# Fitting an antibody to a charged site on At4g17700

This site on At4g17700, an uncharacterized protein from Arabidopsis thaliana, poses a problem of mixed chemistry. Arginines and glutamates lie among tyrosines and small hydrophobic side chains, so a binder must cover nonpolar surface while accommodating charges of both signs. The binder here is an antibody Fv. All structures and binding effects are computed, and only experiments could confirm them.

Target sequence: MEEYEFLVRVREAGGFDIEHLMDTKPSSCVIGCREFDNNDDYNAHIVLFARMGIHKYNMIQGTNLQLSCVEKYNYRSPRVYSAFYITLIAKDPDACNSLVTFQTRVVEEGFNMTKLSCNIARPKPGPQENAALPRHSVDLEPVDVFYKGSLPEWPPEDAFNDNI

Starting design: VH: EVQLVESGGGVVQPGRSLRLSCSASGFTFSDYAMSWVRQAPGKGLEWVAYISYDGSNTYYPDSVKGRFTISRDNSKNTLFLQMDSLRPEDTGVYFCAREWDYEYFDYWGQGTPVTVSS VL: DIQMTQSPSSLSASVGDRVTITCRASQDISNYLTWYQQTPGKAPKLLIYDASNLQTGVPSRFSGSGSGTDYTFTISSLQPEDIATYYCQQGYNLPWTFGQGTKLQIT

Here is the predicted structure of the unmutated complex.
């Protein structure tokens, strides 16, 4: 399968749930799927990006979702940027601490978070009903336009991979 | 700061060949995929060739496939388009463009004119 | 191939006017939609990527919106330097294709 054909299939799946496509991935594609492990060196970056997505959603929707945990993330690194498709669990204190599966896409241009943008931050669409959780989905503008909170602490430089 | 400068355009008869060049500066050329995009006189834009950052993947639309060959020399920061079996409908301005992730073209050169006529 | 249709083909407006150009794709392109400006005699310039994201250095009077098959480009307050032809482009699938262009003139 050629690289662009695989990329189209990833795009059709939305980028978050692509594990079923990975058996057909060309060796030339820099795409990975990772189960989140709190002990991985890259964890601080992923947690920061997850909090960015939640914060952007909260600012636009007027909500107070809090990061509970990260389930998994997919990354795509075509040399000059990295995009992270993060699936996480958020807690809604205003809905009896109910849990919602949440998706966010964060793009990092350059090294060490030189420029970050968040293109997607939303509760995961799907058939499941959560009676205590609001069901909202929004198209979001980049975080650098709407972000007004403090970013989480910058991860240590050694938390990144070698592809810097 | 990013600069793309095309050259090698001209007037040729149908069936002849031309080789276009694009000199890149102000960025790390070998990190970026590149494309050629053309514009017929008074008309819109048409993508005509793509090459990956290391040259390992190339793509073409059916209108030029088999006649055009894109290539690059990363040691010289240069992109090429070899155009064979030229037709009058290939007439236009040819732009060198820096490609972003199979989506769009973020920087363009000023273009080089190509005329294919009688 | 994904066909991109812009409307209108040409448009005249006064300085300070709000200008709207639309772009329709022949299929859902999932916000893989880019807007370019081409001033006469010059190369195209990237204005907006991913349907709504403003490229660095582009004035904030430019904006984009839409989803699925229908996308909109807006200039909130037209300036004299905005005389150009505007193109949309889909980046969803090869071959990458452009709209036919919208020529913007100032009265």
């Amino acid at each position: 399968m050629e690289e662009y054909e695989f990329l189209v299939r990833v795009r059709e799946a939305g980028g978050f749930d692509i594990e079923h496509l990975m058996d057909t991935k060309p060796s030339s594609c820099v795409i990975g799927c990772r189960e989140f492990d709190n002990n991985d060196d890259y964890n601080a970056h992923i947690v920061l990006f997850a909090r960015m997505g939640i914060h952007k959603y909260n600012m636009i929707q007027g909500t107070n979702l809090q990061l509970s945990c990260v389930e998994k993330y997919n990354y795509r690194s075509p040399r000059v940027y990295s995009a992270f498709y993060i699936t996480l669990i958020a807690k809604d204190p205003d809905a009896c601490n109910s849990l919602v599966t949440f998706q966010t896409r964060v793009v990092e241009e350059g090294f060490n978070m030189t420029k970050l943008s968040c293109n997607i931050a939303r509760p995961k669409p799907g058939p499941q009903e959560n009676a205590a959780l609001p069901r909202h989905s929004v198209d979001l503008e980049p975080v650098d336009v709407f972000y007004k909170g403090s970013l989480p602490e910058w991860p240590p430089e050694d938390a990144f991979n070698d592809n810097i | 700061e990013v600069q793309l400068v095309e050259s090698g355009g001209g007037v040729v008869q149908p069936g002849r060949s031309l080789r276009l060049s694009c000199s890149a500066s102000g960025f790390t050329f070998s990190d970026y995929a590149m494309s050629w995009v053309r514009q017929a006189p008074g008309k819109g834009l048409e993508w005509v060739a793509y090459i990956s950052y290391d040259g390992s993947n190339t793509y073409y639309p059916d209108s030029v496939k088999g006649r055009f060959t894109i290539s690059r020399d990363n040691s010289k920061n240069t992109l090429f388009l070899q155009m064979d079996s030229l037709r009058p409908e290939d007439t236009g301005v040819y732009f060198c463009a820096r490609e972003w992730d199979y989506e769009y073209f973020d920087y363009w050169g000023q273009g080089t004119p190509v005329t294919v006529s009688s | 191939d994904i066909q991109m249709t812009q409307s209108p083909s040409s448009l005249s407006a006064s300085v300070g006017d709000r200008v709207t150009i639309t772009c329709r794709a022949s299929q859902d392109i999932s916000n893989y939609l880019t807007w370019y400006q081409q001033t006469p005699g010059k190369a195209p310039k990237l204005l907006i990527y991913d349907a709504s994201n403003l490229q660095t250095g582009v004035p904030s009077r430019f904006s984009g919106s839409g989803s699925g098959t229908d996308y909109t480009f807006t200039i909130s307050s037209l300036q004299p330097e905005d005389i150009a032809t505007y193109y949309c482009q889909q980046g969803y699938n090869l071959p990458w294709t452009f709209g036919q262009g919208t020529k913007l003139q100032i009265t």

Numbering runs sequentially along each chain, without an antibody numbering scheme.

## The region around target Y4, R11 and Y81

At the start, heavy-chain Y59 and Y102 and light-chain L94 gather around target Y4. Backbone groups from both chains hydrogen-bond to target R11, while heavy-chain W100 rests against target V80, Y81 and E109.

In step 1, heavy-chain Y104→W with light-chain G91→Y/W96→Y appears to have little effect on predicted binding. The tryptophan only grazes target E109, and light-chain Y91 keeps glycine's backbone bond to target R11. The pose shifts, separating heavy-chain D101 from target Y81. The starting design stays.

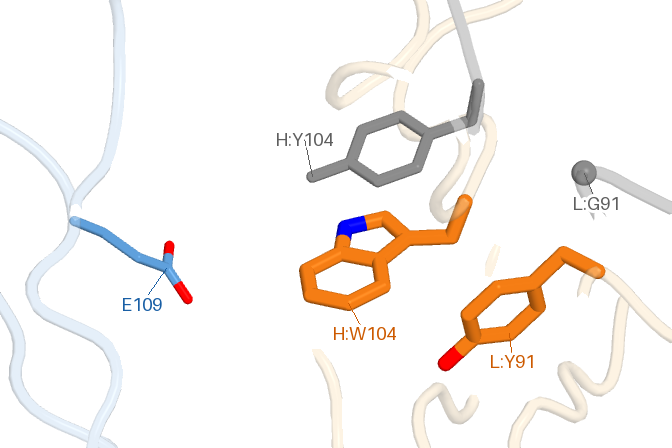
Light-chain G91→Y and heavy-chain Y104→W with target E109, showing old side chains in gray, new ones in orange and target residues in blue. Dashes in these pictures mark polar contacts in a single prediction; the description keeps to bonds found in a majority of the models.

In step 2, the sequence containing heavy-chain Y59→W and light-chain G91→Y/W96→Y is predicted to bind far more loosely. No reliable pose emerges. Since the light-chain pair is tolerated in step 1, the likely problem is a bulkier ring beside target Y4.

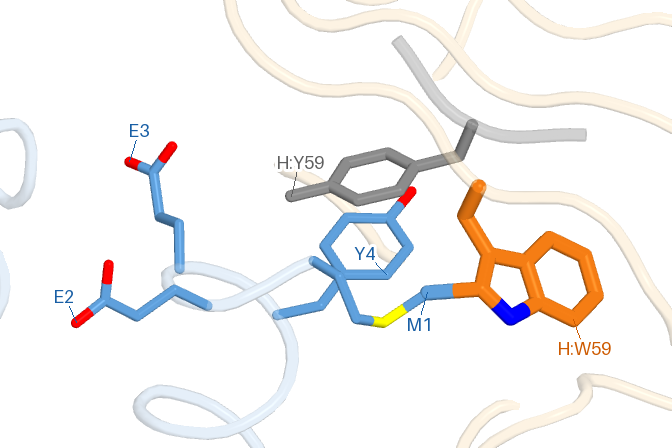
Heavy-chain Y59→W with target M1, E2, E3 and Y4.

For predicted binding, step 3, heavy-chain S30→D/Y53→Q/W100→Y with light-chain Y49→W/L94→M, is roughly neutral. In a shifted pose, heavy-chain Y100 bonds to the backbone of target V80 and Y81, and light-chain W49 covers target Y81, V107 and E109. However, heavy-chain Q53 loses the old ring's contact with target R79. Gains and losses may cancel, and nothing is kept.

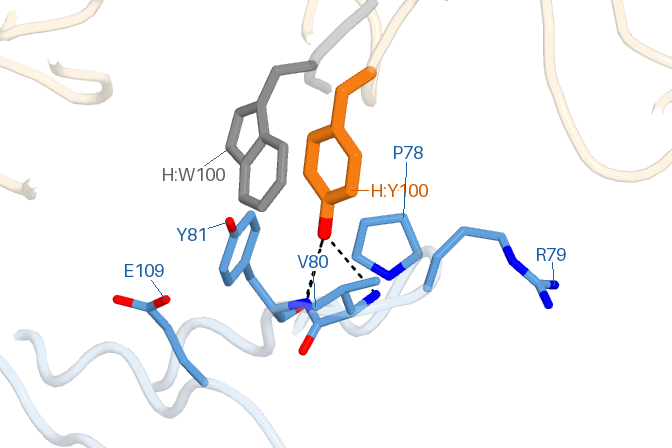
Heavy-chain W100→Y with target P78, V80, Y81 and E109.

In step 4, light-chain G91→Y/L94→W/W96→Y appears to impair modelled binding. Leucine had fitted against target Y4, and tryptophan may be too large there, although the pose is too uncertain to tell.

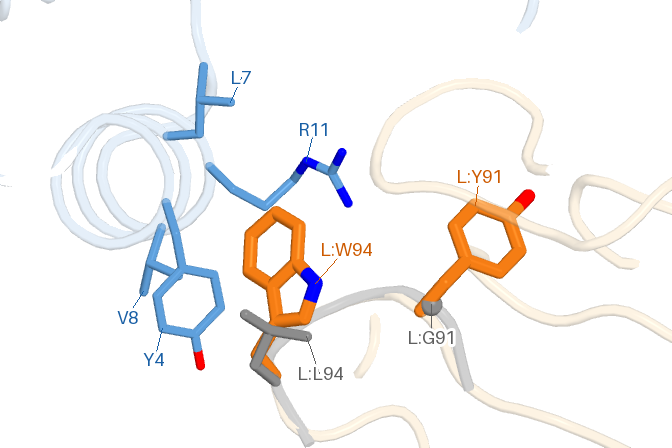
Light-chain L94→W/G91→Y with target Y4, L7, V8 and R11, the old binder overlaid on the new pose.

## The light-chain loops and neighboring heavy-chain positions

In step 5, the sequence containing light-chain D28→G/S30→Y/N31→D/G91→Y/W96→Y is predicted to bind slightly more tightly. The new side chains touch little, with Y30 just brushing target R11. The pose shifts, however, settling light-chain Y92 against target V8 and R11, so the benefit may be indirect. This becomes the best design so far.

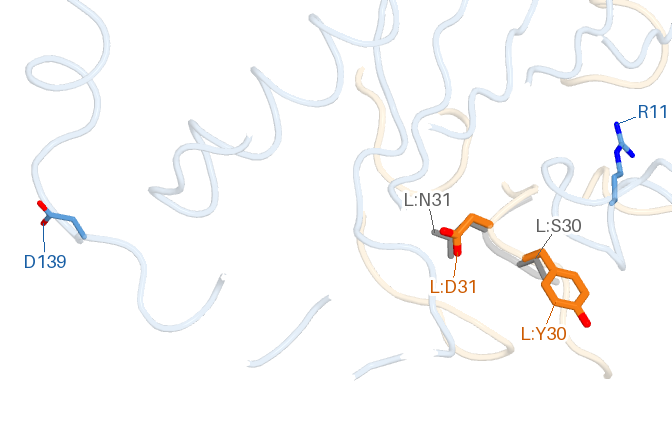
Light-chain N31→D/S30→Y with target R11 and D139.

For computed binding, step 6, light-chain G28→S/Y30→S/D31→Y, is slightly detrimental. S30 bonds to the backbone of target A131, and Y31 lies against target R135. These added contacts do not explain the decline.

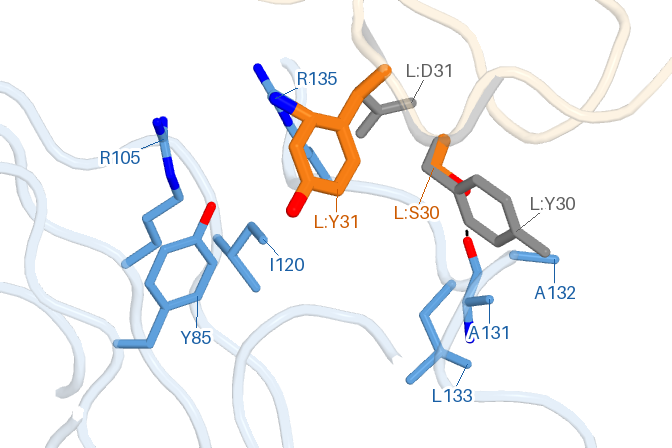
Light-chain D31→Y/Y30→S with target A131, L133 and R135, the old binder overlaid on the new pose.

In step 7, heavy-chain Y104→W alone appears to weaken predicted binding slightly. Neither ring holds a lasting contact with the target, so the cause is unclear.

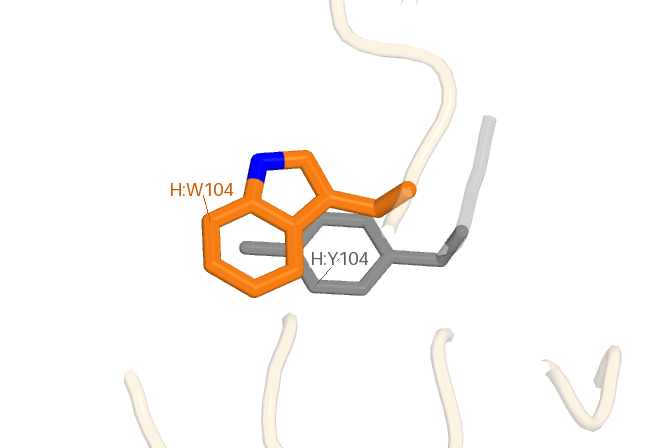
Heavy-chain Y104→W, with no target residue near enough to draw.

In step 8, the sequence containing light-chain Y91→W is expected to bind about as tightly as the best design so far. Tryptophan adds packing against target R11, but the pose moves and heavy-chain E103 loses its salt bridge to that arginine. Glycine, tyrosine and tryptophan all preserve the backbone bond to target R11, and tyrosine stays.

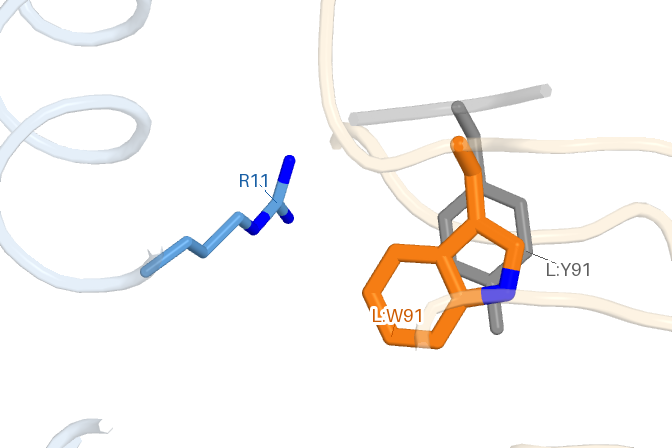
Light-chain Y91→W with target R11.

## The charged residues across the site

For predicted binding, step 9, heavy-chain S52→K/Y104→W with light-chain N53→T/Q55→E, is beneficial. Where serine made no stable contact, the longer, positive lysine forms a salt bridge with target E3. This plausibly explains the gain, since the other new residues stay clear of the target, but it is not tested alone. All four substitutions carry forward.

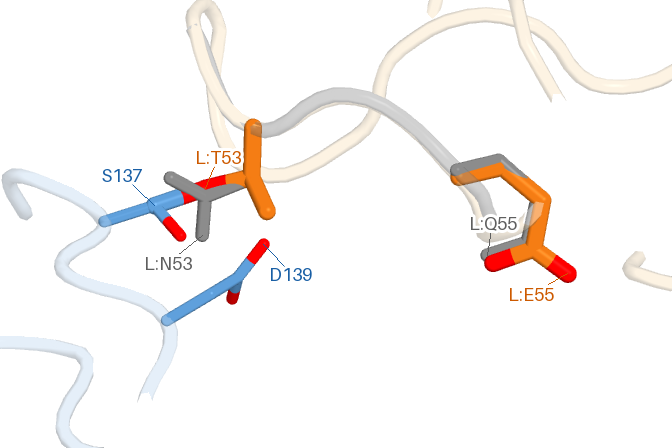
Light-chain N53→T/Q55→E with target S137 and D139, the old binder overlaid on the new pose.

In step 10, heavy-chain E103→Y with light-chain D50→H/L54→Y/Y92→H appears to impair modelled binding severely, leaving no dependable pose. Heavy-chain E103 had paired with target R11, R76 and R135, and light-chain D50 with target R135. Removing both acids probably leaves these arginines poorly compensated, though replacing the tyrosine against target V8 and R11 may also matter.

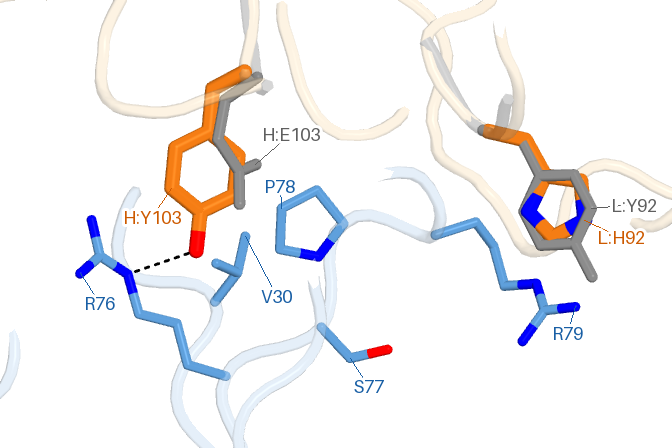
Heavy-chain E103→Y and light-chain Y92→H with target V30, R76, P78 and R79, the old binder overlaid on the new pose.

In step 11, the sequence containing light-chain T53→N/Y96→W is predicted to bind more loosely. The restored asparagine only skims target N119 and L140, and neither ring at position 96 engages the target. Heavy-chain E103 loses its salt bridge to target R76, suggesting an indirect effect.

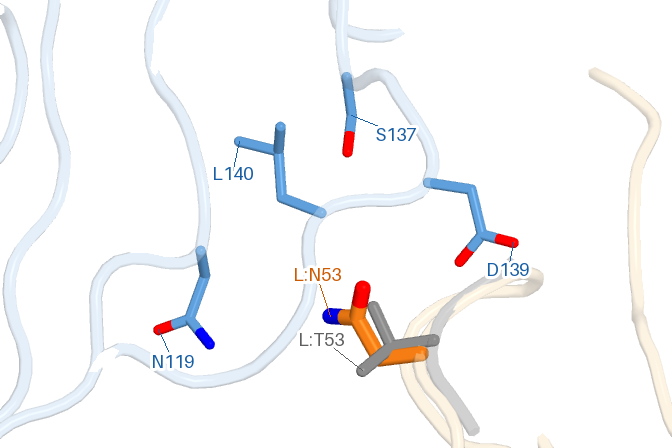
Light-chain T53→N with target N119, S137, D139 and L140.

## The heavy-chain loops facing target E3 and E109

For computed binding, step 12, heavy-chain K52→R/T58→K/P61→A/W100→R, is slightly beneficial. R100 still lies against target Y81 but adds a salt bridge to target E109, which tryptophan cannot make. R52 keeps the bridge to target E3 and reaches target S28, while K58 and A61 make no firm contact. Either arginine could contribute, and the whole set is kept.

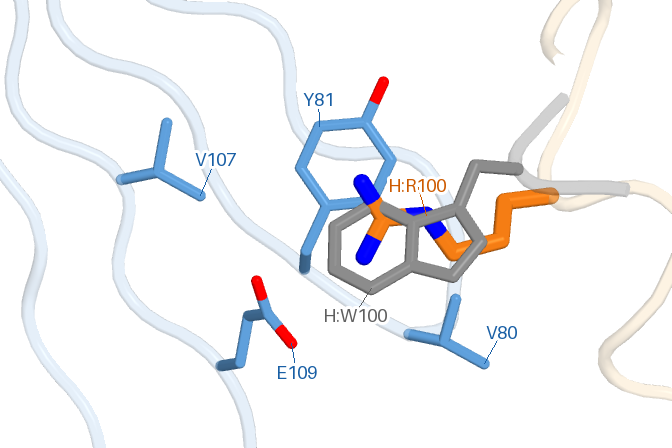
Heavy-chain W100→R with target V80, Y81, V107 and E109.

In step 13, heavy-chain R52→K/Y102→W/W104→Y appears to impair predicted binding. K52 retains its salt bridge, and position 104 stays out of contact. W102 still covers target Y4 and L7 but loses tyrosine's hydrogen bond and packing with target E3, a plausible source of the decline.

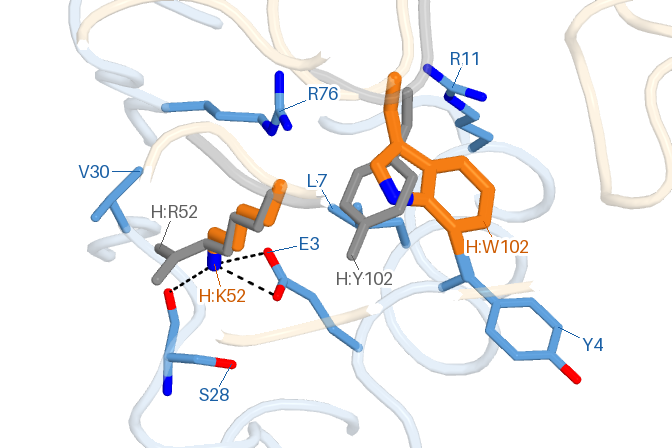
Heavy-chain Y102→W/R52→K with target E3, Y4, L7 and S28.

In step 14, the sequence containing heavy-chain Y59→M/R100→N is predicted to bind far more loosely. Methionine still touches target Y4 but gives up the hydrogen bond to target E2. Asparagine still touches target Y81 but loses target V80 and the bridge to E109. Packing alone seems insufficient, though the two effects cannot be separated.

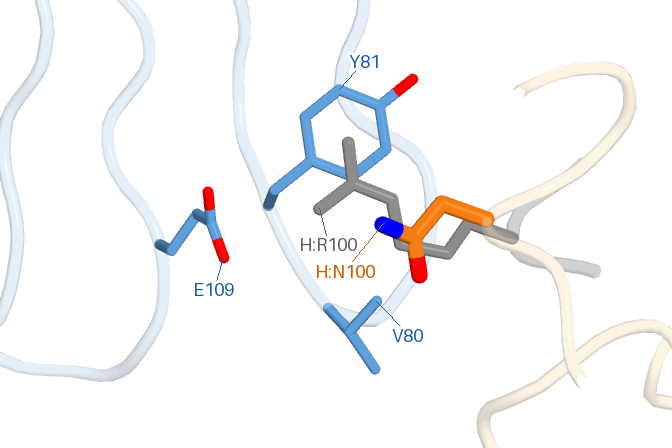
Heavy-chain R100→N with target V80, Y81 and E109.

## The target's first helix and surrounding loops

For modelled binding, step 15, heavy-chain R52→K with light-chain T53→Y, is slightly beneficial. Lysine preserves the bridge to target E3 and also packs against it. Tyrosine spans a gap that threonine did not, meeting target H136 and bonding to the backbone of target N119. Either may help, and both enter the best design so far.

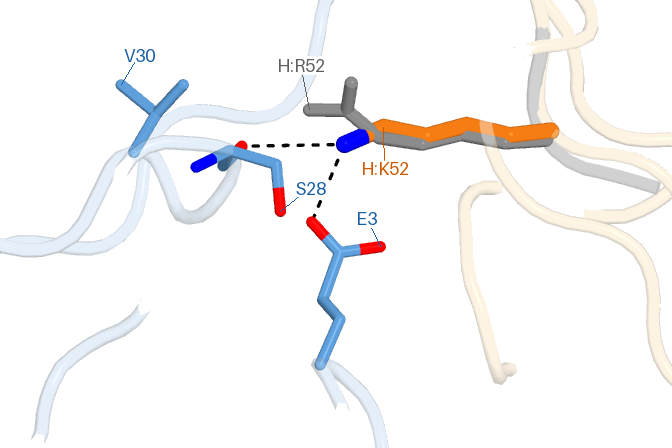
Heavy-chain R52→K with target E3, S28 and V30.

In step 16, heavy-chain Y32→W/D54→E with light-chain Y30→R/D31→S/Y53→T appears to improve predicted binding slightly. Light-chain Y30 had rested on target E12, whereas R30 hydrogen-bonds to the backbone of target R11, E12, N130, L133 and R135. Arginine's several donors suit such a cluster of carbonyls. Light-chain S31 meets target P134, heavy-chain W32 stays on target V80, and heavy-chain E54 grazes target R79. The new contacts may outweigh those lost with light-chain Y53, and all five substitutions are kept.

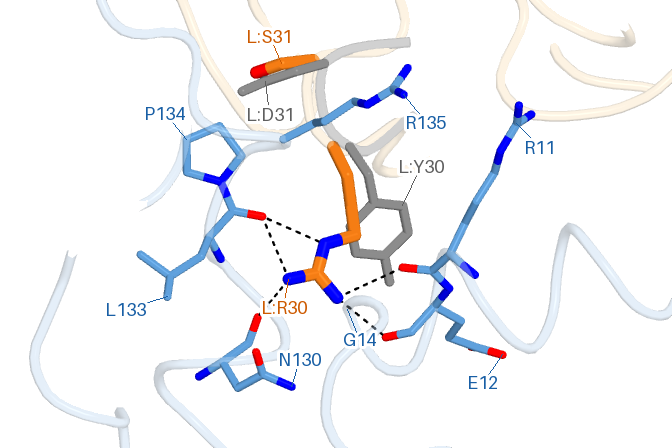
Light-chain Y30→R/D31→S with target R11, E12, N130, L133, P134 and R135.

In step 17, the sequence containing heavy-chain Y102→N is expected to bind more loosely. Asparagine still touches target Y4 and L7 and gains a bond to target R76, but it loses target E3, as tryptophan did. This single substitution suggests that tyrosine's reach and hydroxyl suit the position.

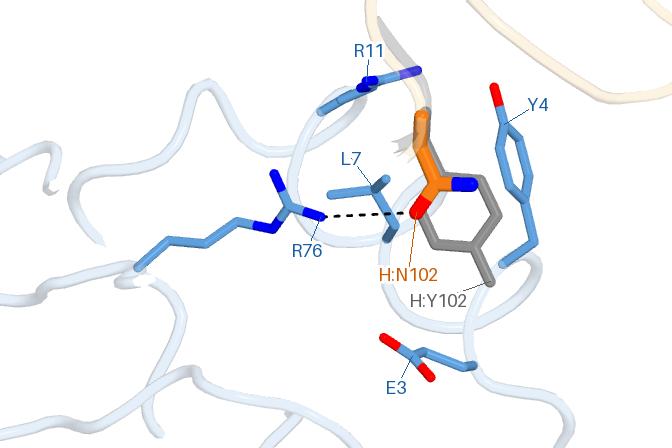
Heavy-chain Y102→N with target E3, Y4, L7, R11 and R76.

For predicted binding, step 18, light-chain R30→S/S31→N, is slightly detrimental. The backbone bonds and the packing against target P134 give way to glancing contact with target R135. The small penalty suggests that this network adds only modestly, perhaps because water competes for the same groups.

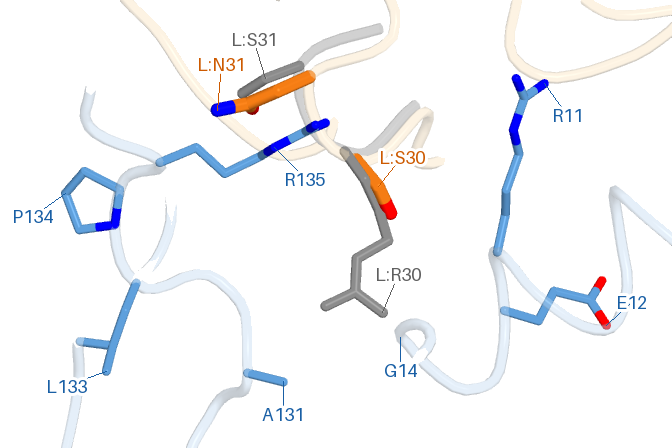
Light-chain R30→S/S31→N with target R11, E12, L133, P134 and R135.

In step 19, heavy-chain W32→Y/N57→H appears to leave computed binding about the same. Either ring at position 32 covers target V80. Histidine turns faint contacts into packing against target E3 and a hydrogen bond to target S28, but light-chain contacts with target L133 and V8 are lost, possibly offsetting the gain. Neither substitution is kept.

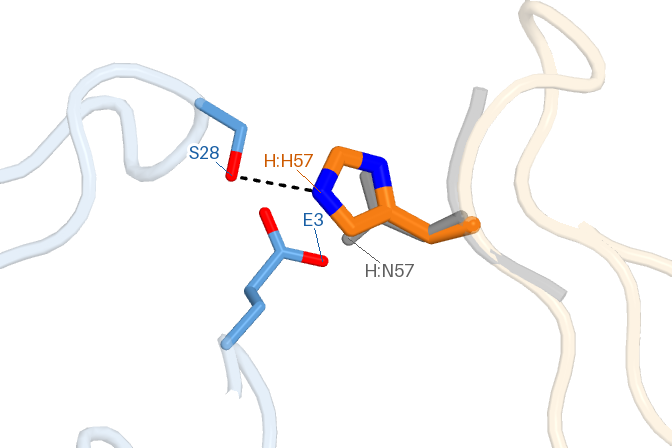
Heavy-chain N57→H with target E3 and S28.

## The interface as a whole

The best design overall comes from step 16 and is predicted to bind far better than the start. It carries heavy-chain Y32→W/S52→K/D54→E/T58→K/P61→A/W100→R/Y104→W and light-chain D28→G/S30→R/N31→S/N53→T/Q55→E/G91→Y/W96→Y.

Final design: VH: EVQLVESGGGVVQPGRSLRLSCSASGFTFSDWAMSWVRQAPGKGLEWVAYIKYEGSNKYYADSVKGRFTISRDNSKNTLFLQMDSLRPEDTGVYFCARERDYEWFDYWGQGTPVTVSS VL: DIQMTQSPSSLSASVGDRVTITCRASQGIRSYLTWYQQTPGKAPKLLIYDASTLETGVPSRFSGSGSGTDYTFTISSLQPEDIATYYCQQYYNLPYTFGQGTKLQIT

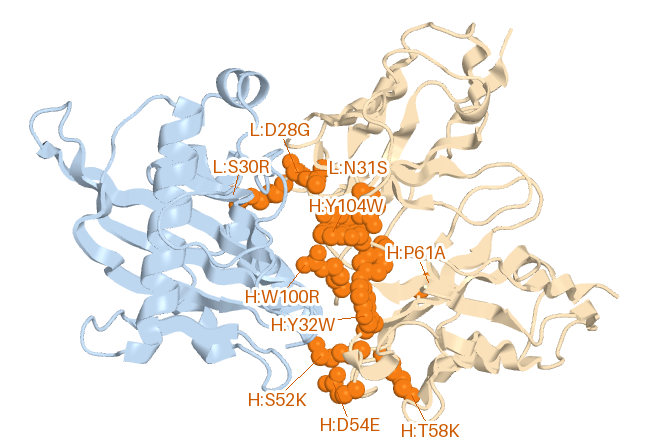
The final complex, with the target in pale blue, the binder in pale orange and side chains that differ from the start as orange spheres.

The predictions favor matching charge locally: lysine or arginine at heavy-chain 52 for target E3, arginine at heavy-chain 100 for target E109, and acids at heavy-chain 103 and light-chain 50 for the target's arginines. They also favor tyrosines at heavy-chain 59 and 102, which pack around target Y4 while hydrogen-bonding to the neighboring glutamates. Backbone groups at heavy-chain 102 and light-chain 91 and 92 hold target R11, and arginine at light-chain 30 with serine at 31 seems to add a little.

Most of these preferences are inferred from grouped substitutions. Within that limit, the predictions argue against crowding target Y4 with tryptophan, removing the acids that face target R11 and R135, or keeping a packing contact while sacrificing its accompanying hydrogen bond or salt bridge.